# Side-chain swaps in a minibinder against an NTF2 fold protein

The target was an NTF2 fold domain-containing protein from Anaerolineaceae.

Target sequence: MEKHIYDQICSQIHKKYPAVKNSKPEIKAQPNGDYLLIFGASQKTANGHSLSTILRVTADENGKIKKVSSSR

Starting minibinder: QPLEGLFSEEALYNILSMHIGMGMQDNPDDAEFFKNDKVSDRALVERALELVEKYQGYELAEILKGYSTRLLARIIRRYLARIKKDEEEAANQ

In silico complex, binder last:
Amino acid sequence: MEKHIYDQICSQIHKKYPAVKNSKPEIKAQPNGDYLLIFGASQKTANGHSLSTILRVTADENGKIKKVSSSR
Amino acid sequence: QPLEGLFSEEALYNILSMHIGMGMQDNPDDAEFFKNDKVSDRALVERALELVEKYQGYELAEILKGYSTRLLARIIRRYLARIKKDEEEAANQ
Repeated sequence: MEKHIYDQICSQIHKKYPAVKNSKPEIKAQPNGDYLLIFGASQKTANGHSLSTILRVTADENGKIKKVSSSR
Repeated sequence: QPLEGLFSEEALYNILSMHIGMGMQDNPDDAEFFKNDKVSDRALVERALELVEKYQGYELAEILKGYSTRLLARIIRRYLARIKKDEEEAANQ
């Protein structure tokens, strides 16, 4: 993945999903030439519990976001 | 409210924006709904909590129901205003 495309995708995702603003994603190349970026987030409660979320972003080689989802 | 104060306002913002963002990405009807500035605070919060339940589960949605509608709506509208501003800036590039 081109660095400027990576930076573009991360900027878009960090702005739209503030919960992952400090996350550097794991990147997986897809067979069709797309990329899967996996962002993690964690929020802590006042009683010390953690809420964890995973944001899965599919983008093309030009940085177009095709799909956003999370695991259940 | 017995669950009020479990999450900071920043944590509420992060939780609500995550699930609204996913909902708007997944469903054009939700994208239209959240961009409609005539939606009441109550309707806005009700749909946002439905999305929290859909993506994260029943327990988190129940915790968030313990917060006042006015607080949650204010937080949601802050997020929606931010993404509208960001979209306008991107269109002007």

All structures and binding outcomes here were computed, and none was measured.

## Candidate 1

The variant with G21->V, M22->R, Q56->R and L60->W was predicted to lower affinity. It had no reliable bound pose. Binder Q56 and L60 had both rested on target L51, and M22 on target L55 and S70. Added charge and bulk may have suited these largely nonpolar contacts poorly, though no swap was tested alone.

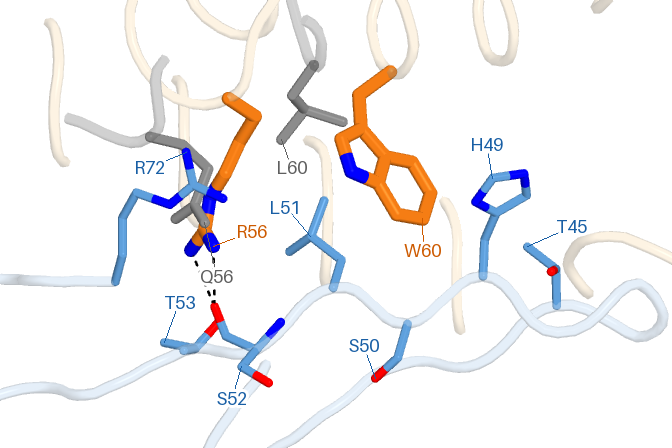
Q56->R and L60->W near target L51, T53 and R72, with old side chains gray, new ones orange and target residues blue. Each close-up shows one of several predicted models, with close polar atoms joined by dashes; only those that persist from model to model count as bonds in the text.

## Candidate 2

The bottom line on A11->M, N14->D, M22->R and L60->V was much poorer predicted binding. The model could not place this binder with confidence. In its first helix, N14 had packed against target A19 and Q43 and hydrogen-bonded to Q43. Aspartate keeps that shape but adds charge and loses the amide's donor group, one possible cost among several.

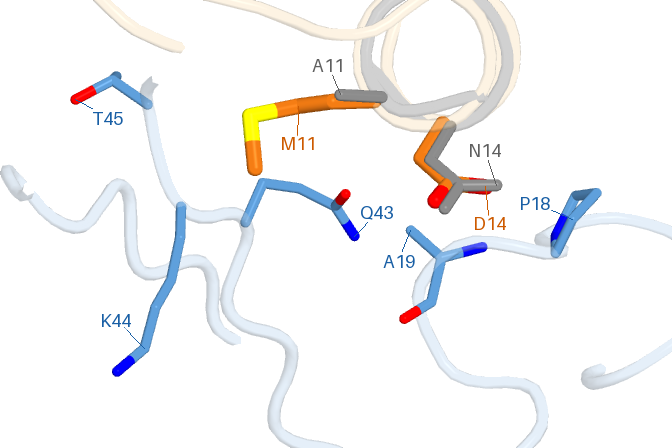
N14->D and A11->M, overlaid on the earlier pose, near target A19 and Q43.

## Candidate 3

With F7->M, M22->H and Q25->K in place, the target was predicted to be engaged far worse than by the working design. No dependable pose emerged. Binder F7 had leaned on target T45, and Q25 on target V68. The new lysine may have been unwelcome near target K67, and histidine offered a more polar surface than methionine.

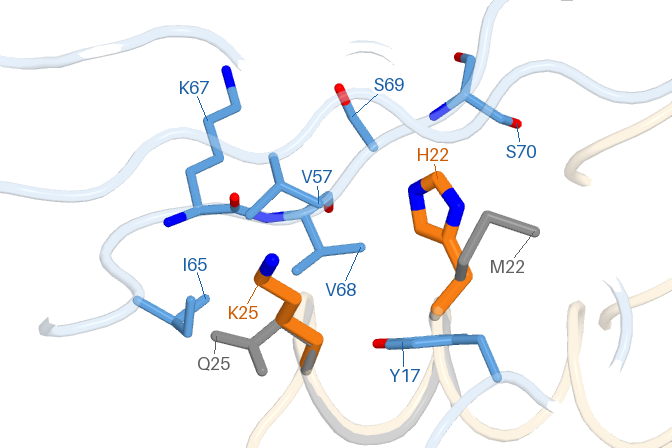
M22->H and Q25->K, overlaid on the earlier pose, near target Y17, K67, V68 and S70.

## Candidate 4

Variant M22->L was predicted to enhance affinity. In the binder's first helix, methionine had packed against target L55 and S70. Leucine kept S70 and exchanged L55 for Y17, V68 and S69, bridging a target loop and strand. Its branched, nonpolar side chain apparently fitted these surroundings better, and this became the working design.

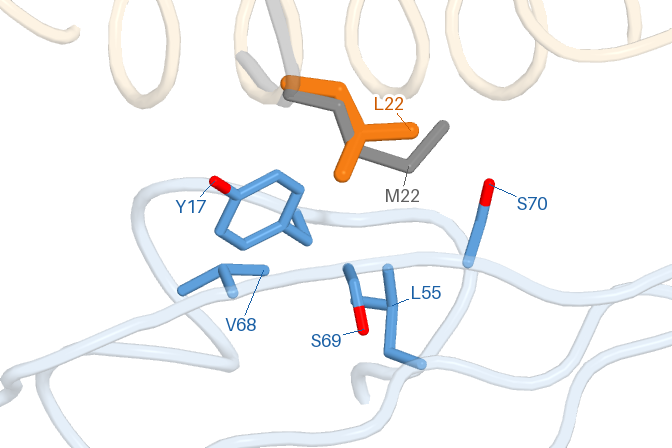
M22->L among target Y17, L55, V68, S69 and S70.

## Candidate 5

For I15->K, the bottom line was far poorer predicted binding. Binder I15, in the first helix, had packed on L51 in a target strand, and lysine left no credible pose. This lone swap suggested that the site needed a hydrophobic partner, since burying a charge against leucine costs hydration with little in return.

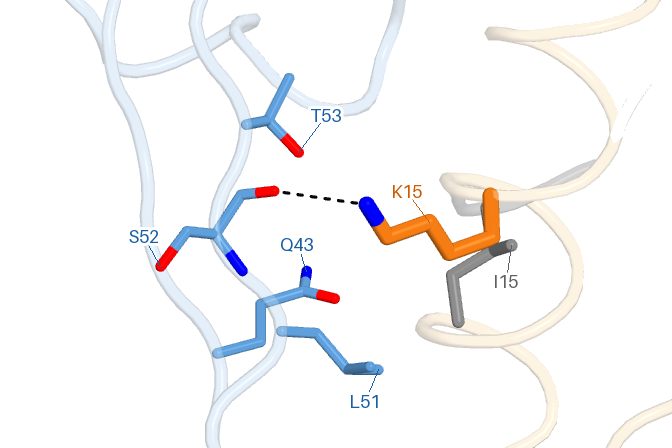
I15->K beside target Q43, L51 and T53.

## Candidate 6

With A11->H, Y13->I, N14->Q and Q25->F, modelled engagement fell far below that of the working design. Binder H11 hydrogen-bonded to the backbone of target K44, Q14 preserved the asparagine's contacts, and F25 spread across target I65 through V68. Binder I13, however, lost the tyrosine's packing on target P18. That loss may have mattered, but the contacts did not readily explain so large a drop.

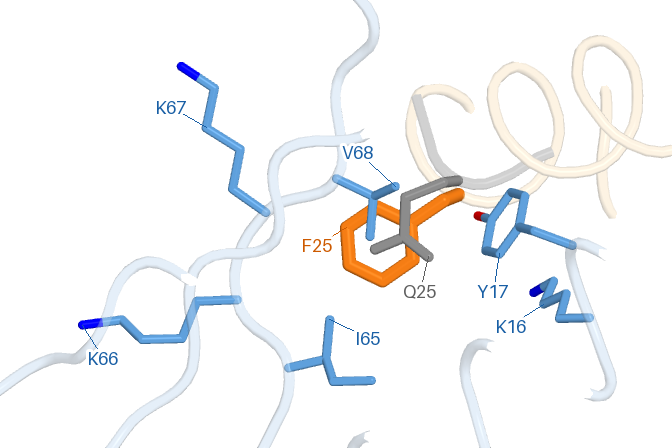
Q25->F beside target I65, K66, K67 and V68.

## Candidate 7

The combination of S17->L, Y79->H and R82->Q was predicted to lower affinity sharply. Its placement on the target was uncertain. Binder S17 had sat against target P18, where leucine may have been too bulky. In the fifth helix, binder Y79 had hydrogen-bonded to the backbone of target K16, a reach that the shorter histidine might not match.

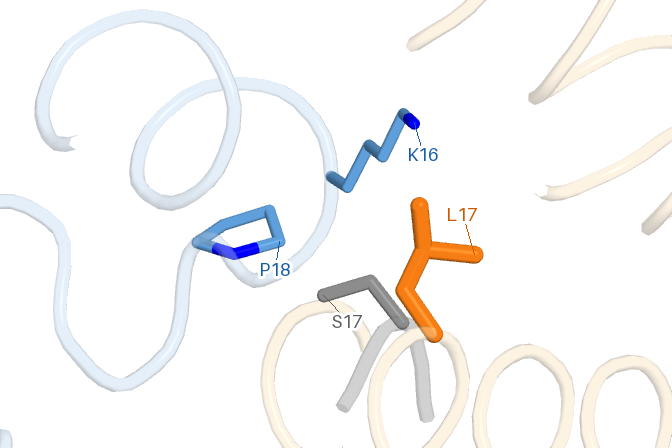
S17->L near target K16 and P18.

## Candidate 8

F7->Q, I15->V, Q25->E and Y79->V added up to much poorer predicted binding. No trustworthy pose was found. The swaps removed the binder's aromatic ring at target T45, shortened its side chain at target L51 and deleted the hydroxyl near target K16. Their separate costs, and that of the glutamate, could not be distinguished here.

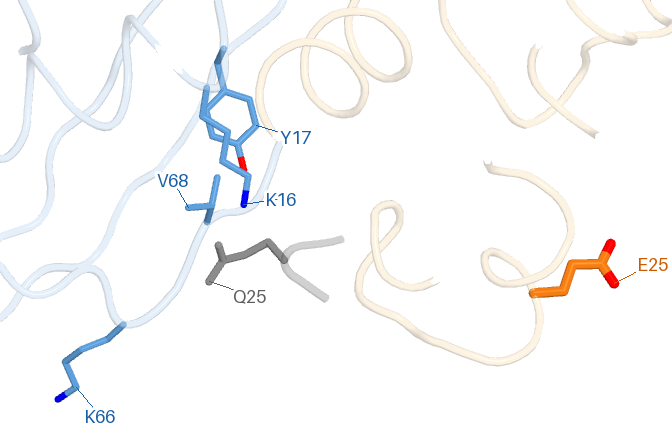
Q25->E, overlaid on the earlier pose, near target K16, K66 and V68.

## Candidate 9

With Y13->R in place, the binder was expected to engage the target worse than the working design did. The tyrosine had packed on P18 in a target loop, and aromatic rings pair well with proline. Arginine gave up that contact and brought positive charge close to target K21, while binder M18 lost touch with target T53. Lost packing and repulsion probably both contributed.

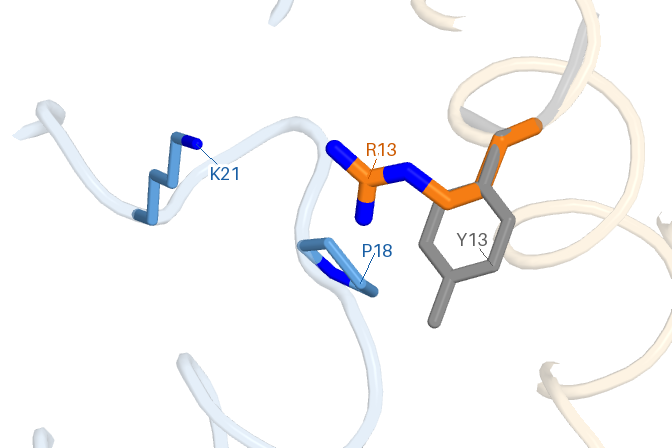
Y13->R near target P18 and K21.

## Candidate 10

The variant carrying N14->R, G21->S and Q25->I was predicted to reduce affinity greatly. The model settled on no convincing pose. Binder G21 had approached target Y17 closely enough for a backbone hydrogen bond, so a serine there may have fitted awkwardly. The long, charged arginine may also have disrupted the pairing of binder N14 with target Q43.

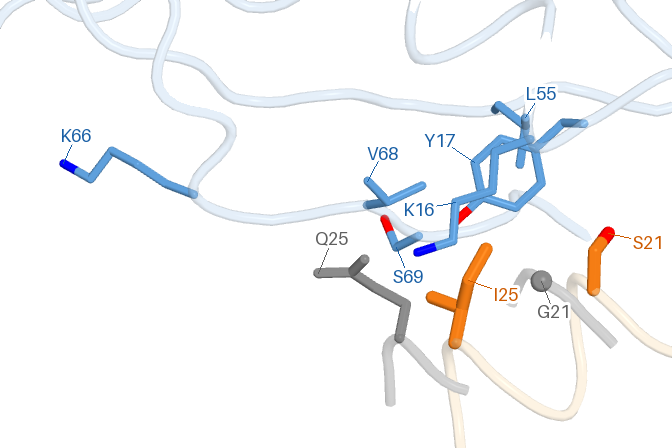
Q25->I and G21->S near target Y17, L55 and V68.

## Candidate 11

The verdict on G5->K, A11->Y, Q56->A and Y79->M was far weaker predicted binding. The bound arrangement was unresolved. Binder G5, in a loop, had made a backbone-to-backbone hydrogen bond with target N47, perhaps helped by glycine's flexibility. Alanine also offered less surface to target L51 than binder Q56 had, and methionine could not replace the hydroxyl of binder Y79.

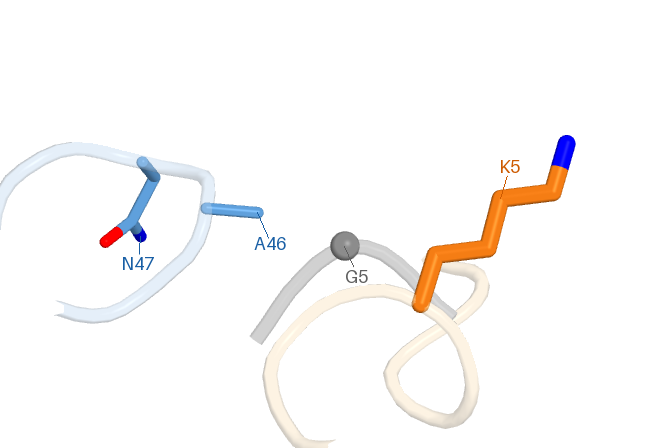
G5->K beside target A46 and N47.

## Candidate 12

With F7->M, Y13->T, N14->S and Q25->D, predicted engagement was much worse than for the working design. No pose could be trusted. Every swap shrank a binder side chain that had touched the target, at T45, P18, Q43 and V68 respectively. Thinning so many contacts at once was a plausible cause.

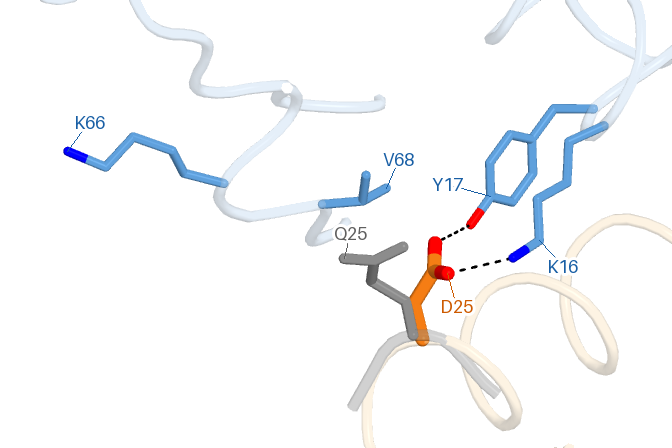
Q25->D near target K16, Y17 and V68.

## Candidate 13

Variant Q25->E was predicted to preserve affinity. The binder's glutamate still packed on target V68 and added a salt bridge to target K16. The cost of stripping water from both charges may have cancelled their attraction. The working design was kept, and the result pointed to the other swaps as the likelier trouble in candidate 8.

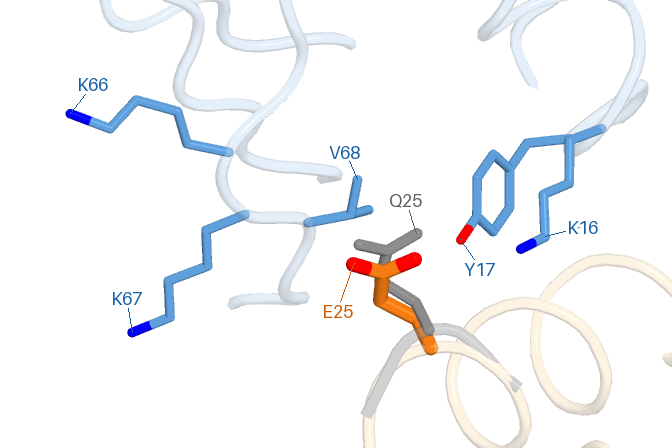
Q25->E near target K16 and V68.

## Candidate 14

The bottom line on F7->L, N14->D, M18->D and L60->K was a steep fall in predicted binding. The binder had no well-defined placement. Its M18 had lain on target T53 and L55, and its L60 on target L51. Putting charges against this largely nonpolar strand probably repeated the problem seen with I15->K, although no swap was isolated.

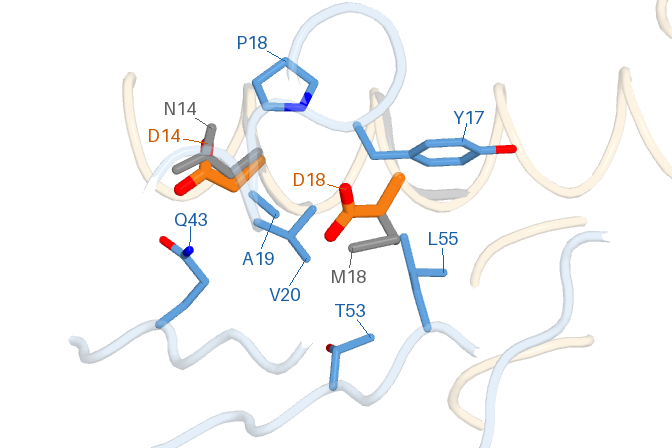
M18->D and N14->D, overlaid on the earlier pose, near target Q43, T53 and L55.

## Candidate 15

With L6->F, F7->I and Y79->P in place, the target was predicted to be held far less well than by the working design. The pose was again unreliable. Binder L6 had only grazed target T45 through N47, while F7 had packed on T45. Besides reshaping that loop contact, the swaps removed the tyrosine's bond to target K16 and introduced a proline that could distort the binder's fifth helix.

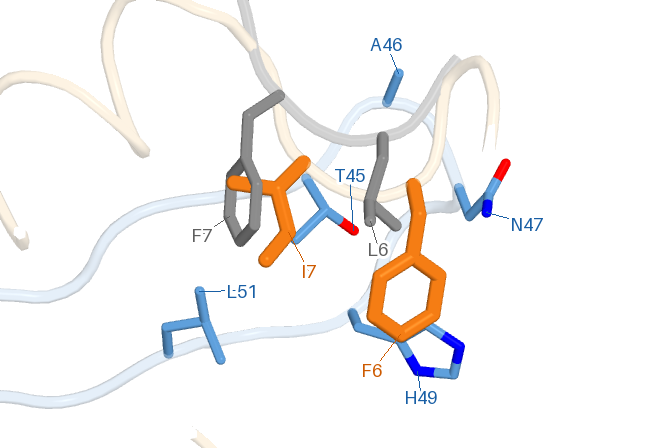
L6->F and F7->I near target T45, A46 and N47.

## Candidate 16

The variant with G21->A, D26->N and Q56->I was predicted to enhance affinity. Binder A21 kept the backbone hydrogen bond to target Y17 and added packing against it. Binder D26 had hardly reached target V68, whereas N26, whose amide can donate a hydrogen bond, bonded to its backbone. Binder I56 packed on target R72, giving up the glutamine's contact with target L51 and a backbone hydrogen bond to R72.

Elsewhere, binder Y79 gained packing on target K16 and P18, and binder M18 left target T53. The gain could not be assigned to one swap, and all three entered the working design.

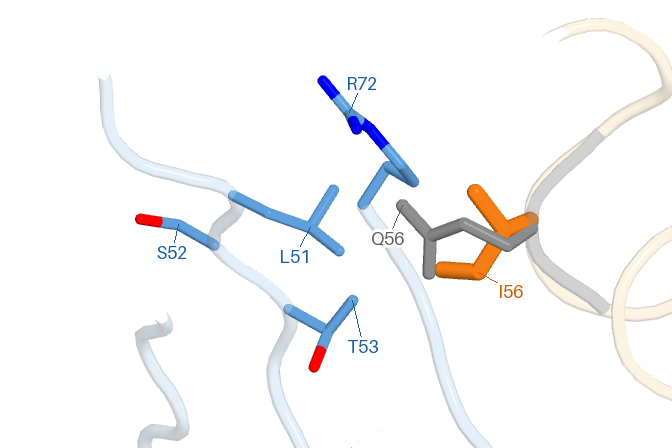
Q56->I near target L51, T53 and R72.

## Candidate 17

For L6->D, F7->H and I83->V, the bottom line was much poorer predicted binding. No firm pose was obtained. Binder L6 and F7 had both covered target T45, with L6 also bonded backbone to backbone with target A46. Making both polar may have loosened this loop. Binder I83 had merely brushed target K15.

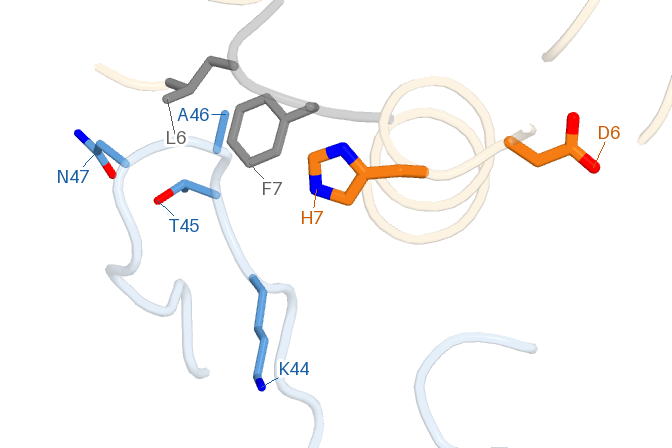
L6->D and F7->H, overlaid on the earlier pose, near target T45 and A46.

## Candidate 18

With P2->N, L22->M, V39->A and L60->I, the target was predicted to be engaged better than by the working design. The binder's restored M22 kept leucine's contacts with target Y17, V68 and S69, exchanged L55 for S70, and added a backbone hydrogen bond to Y17. Binder I60 retained target L51 and also reached R72. Binder positions 2 and 39 made no lasting target contact before or after.

Binder F7 and A11 also gained packing on target L51 and Q43 respectively, and binder H19 hydrogen-bonded to target S70. All four swaps were kept. Methionine may have suited its altered surroundings, or the other swaps may have outweighed its cost.

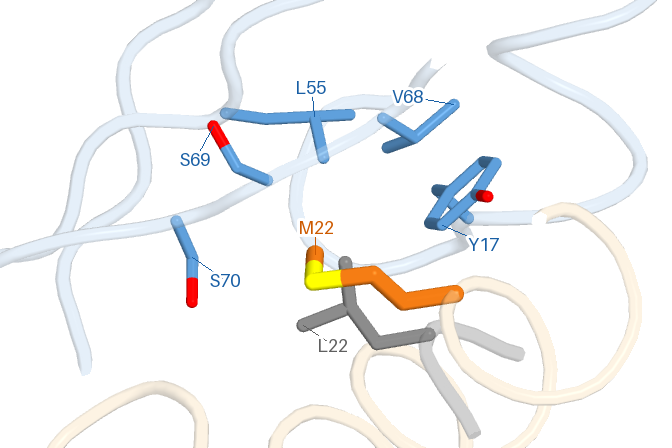
L22->M among target Y17, L55, V68, S69 and S70.

## What the target wants from a binder

Candidate 18 was the best design overall, with a confidently modelled interface and far better predicted binding than the start.

Its sequence: QNLEGLFSEEALYNILSMHIAMGMQNNPDDAEFFKNDKASDRALVERALELVEKYIGYEIAEILKGYSTRLLARIIRRYLARIKKDEEEAANQ

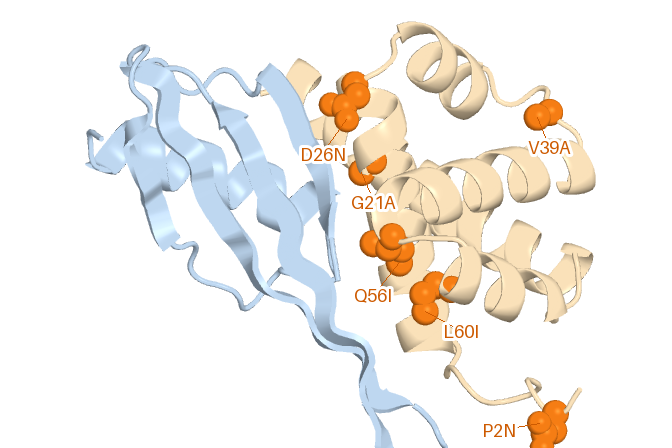
The whole final complex, with the target pale blue, the binder pale orange and side chains that differ from the start as orange spheres.

The predictions favored hydrophobic cover for target L51 and T45, supplied by binder L6, F7, I15 and I60, with binder I56 and I60 packing on target R72. Around target Y17 and V68 through S70, they favored a small alanine at binder position 21 and leucine or methionine at 22, depending on context. Target P18 was best served by aromatic rings, binder Y13 and Y79.

The favored polar contacts were mostly neutral: binder N14 to target Q43, H19 to target S70, and Q25, N26 and Y79 to the target backbone at I65, V68 and K16. A salt bridge from binder position 25 brought no predicted gain.

Single swaps argued most clearly against lysine at binder position 15 and arginine at 13. Combined swaps also cautioned, less decisively, against charge at binder positions 18, 22 and 60, polar residues at 6 and 7, and loss of the tyrosine at 79.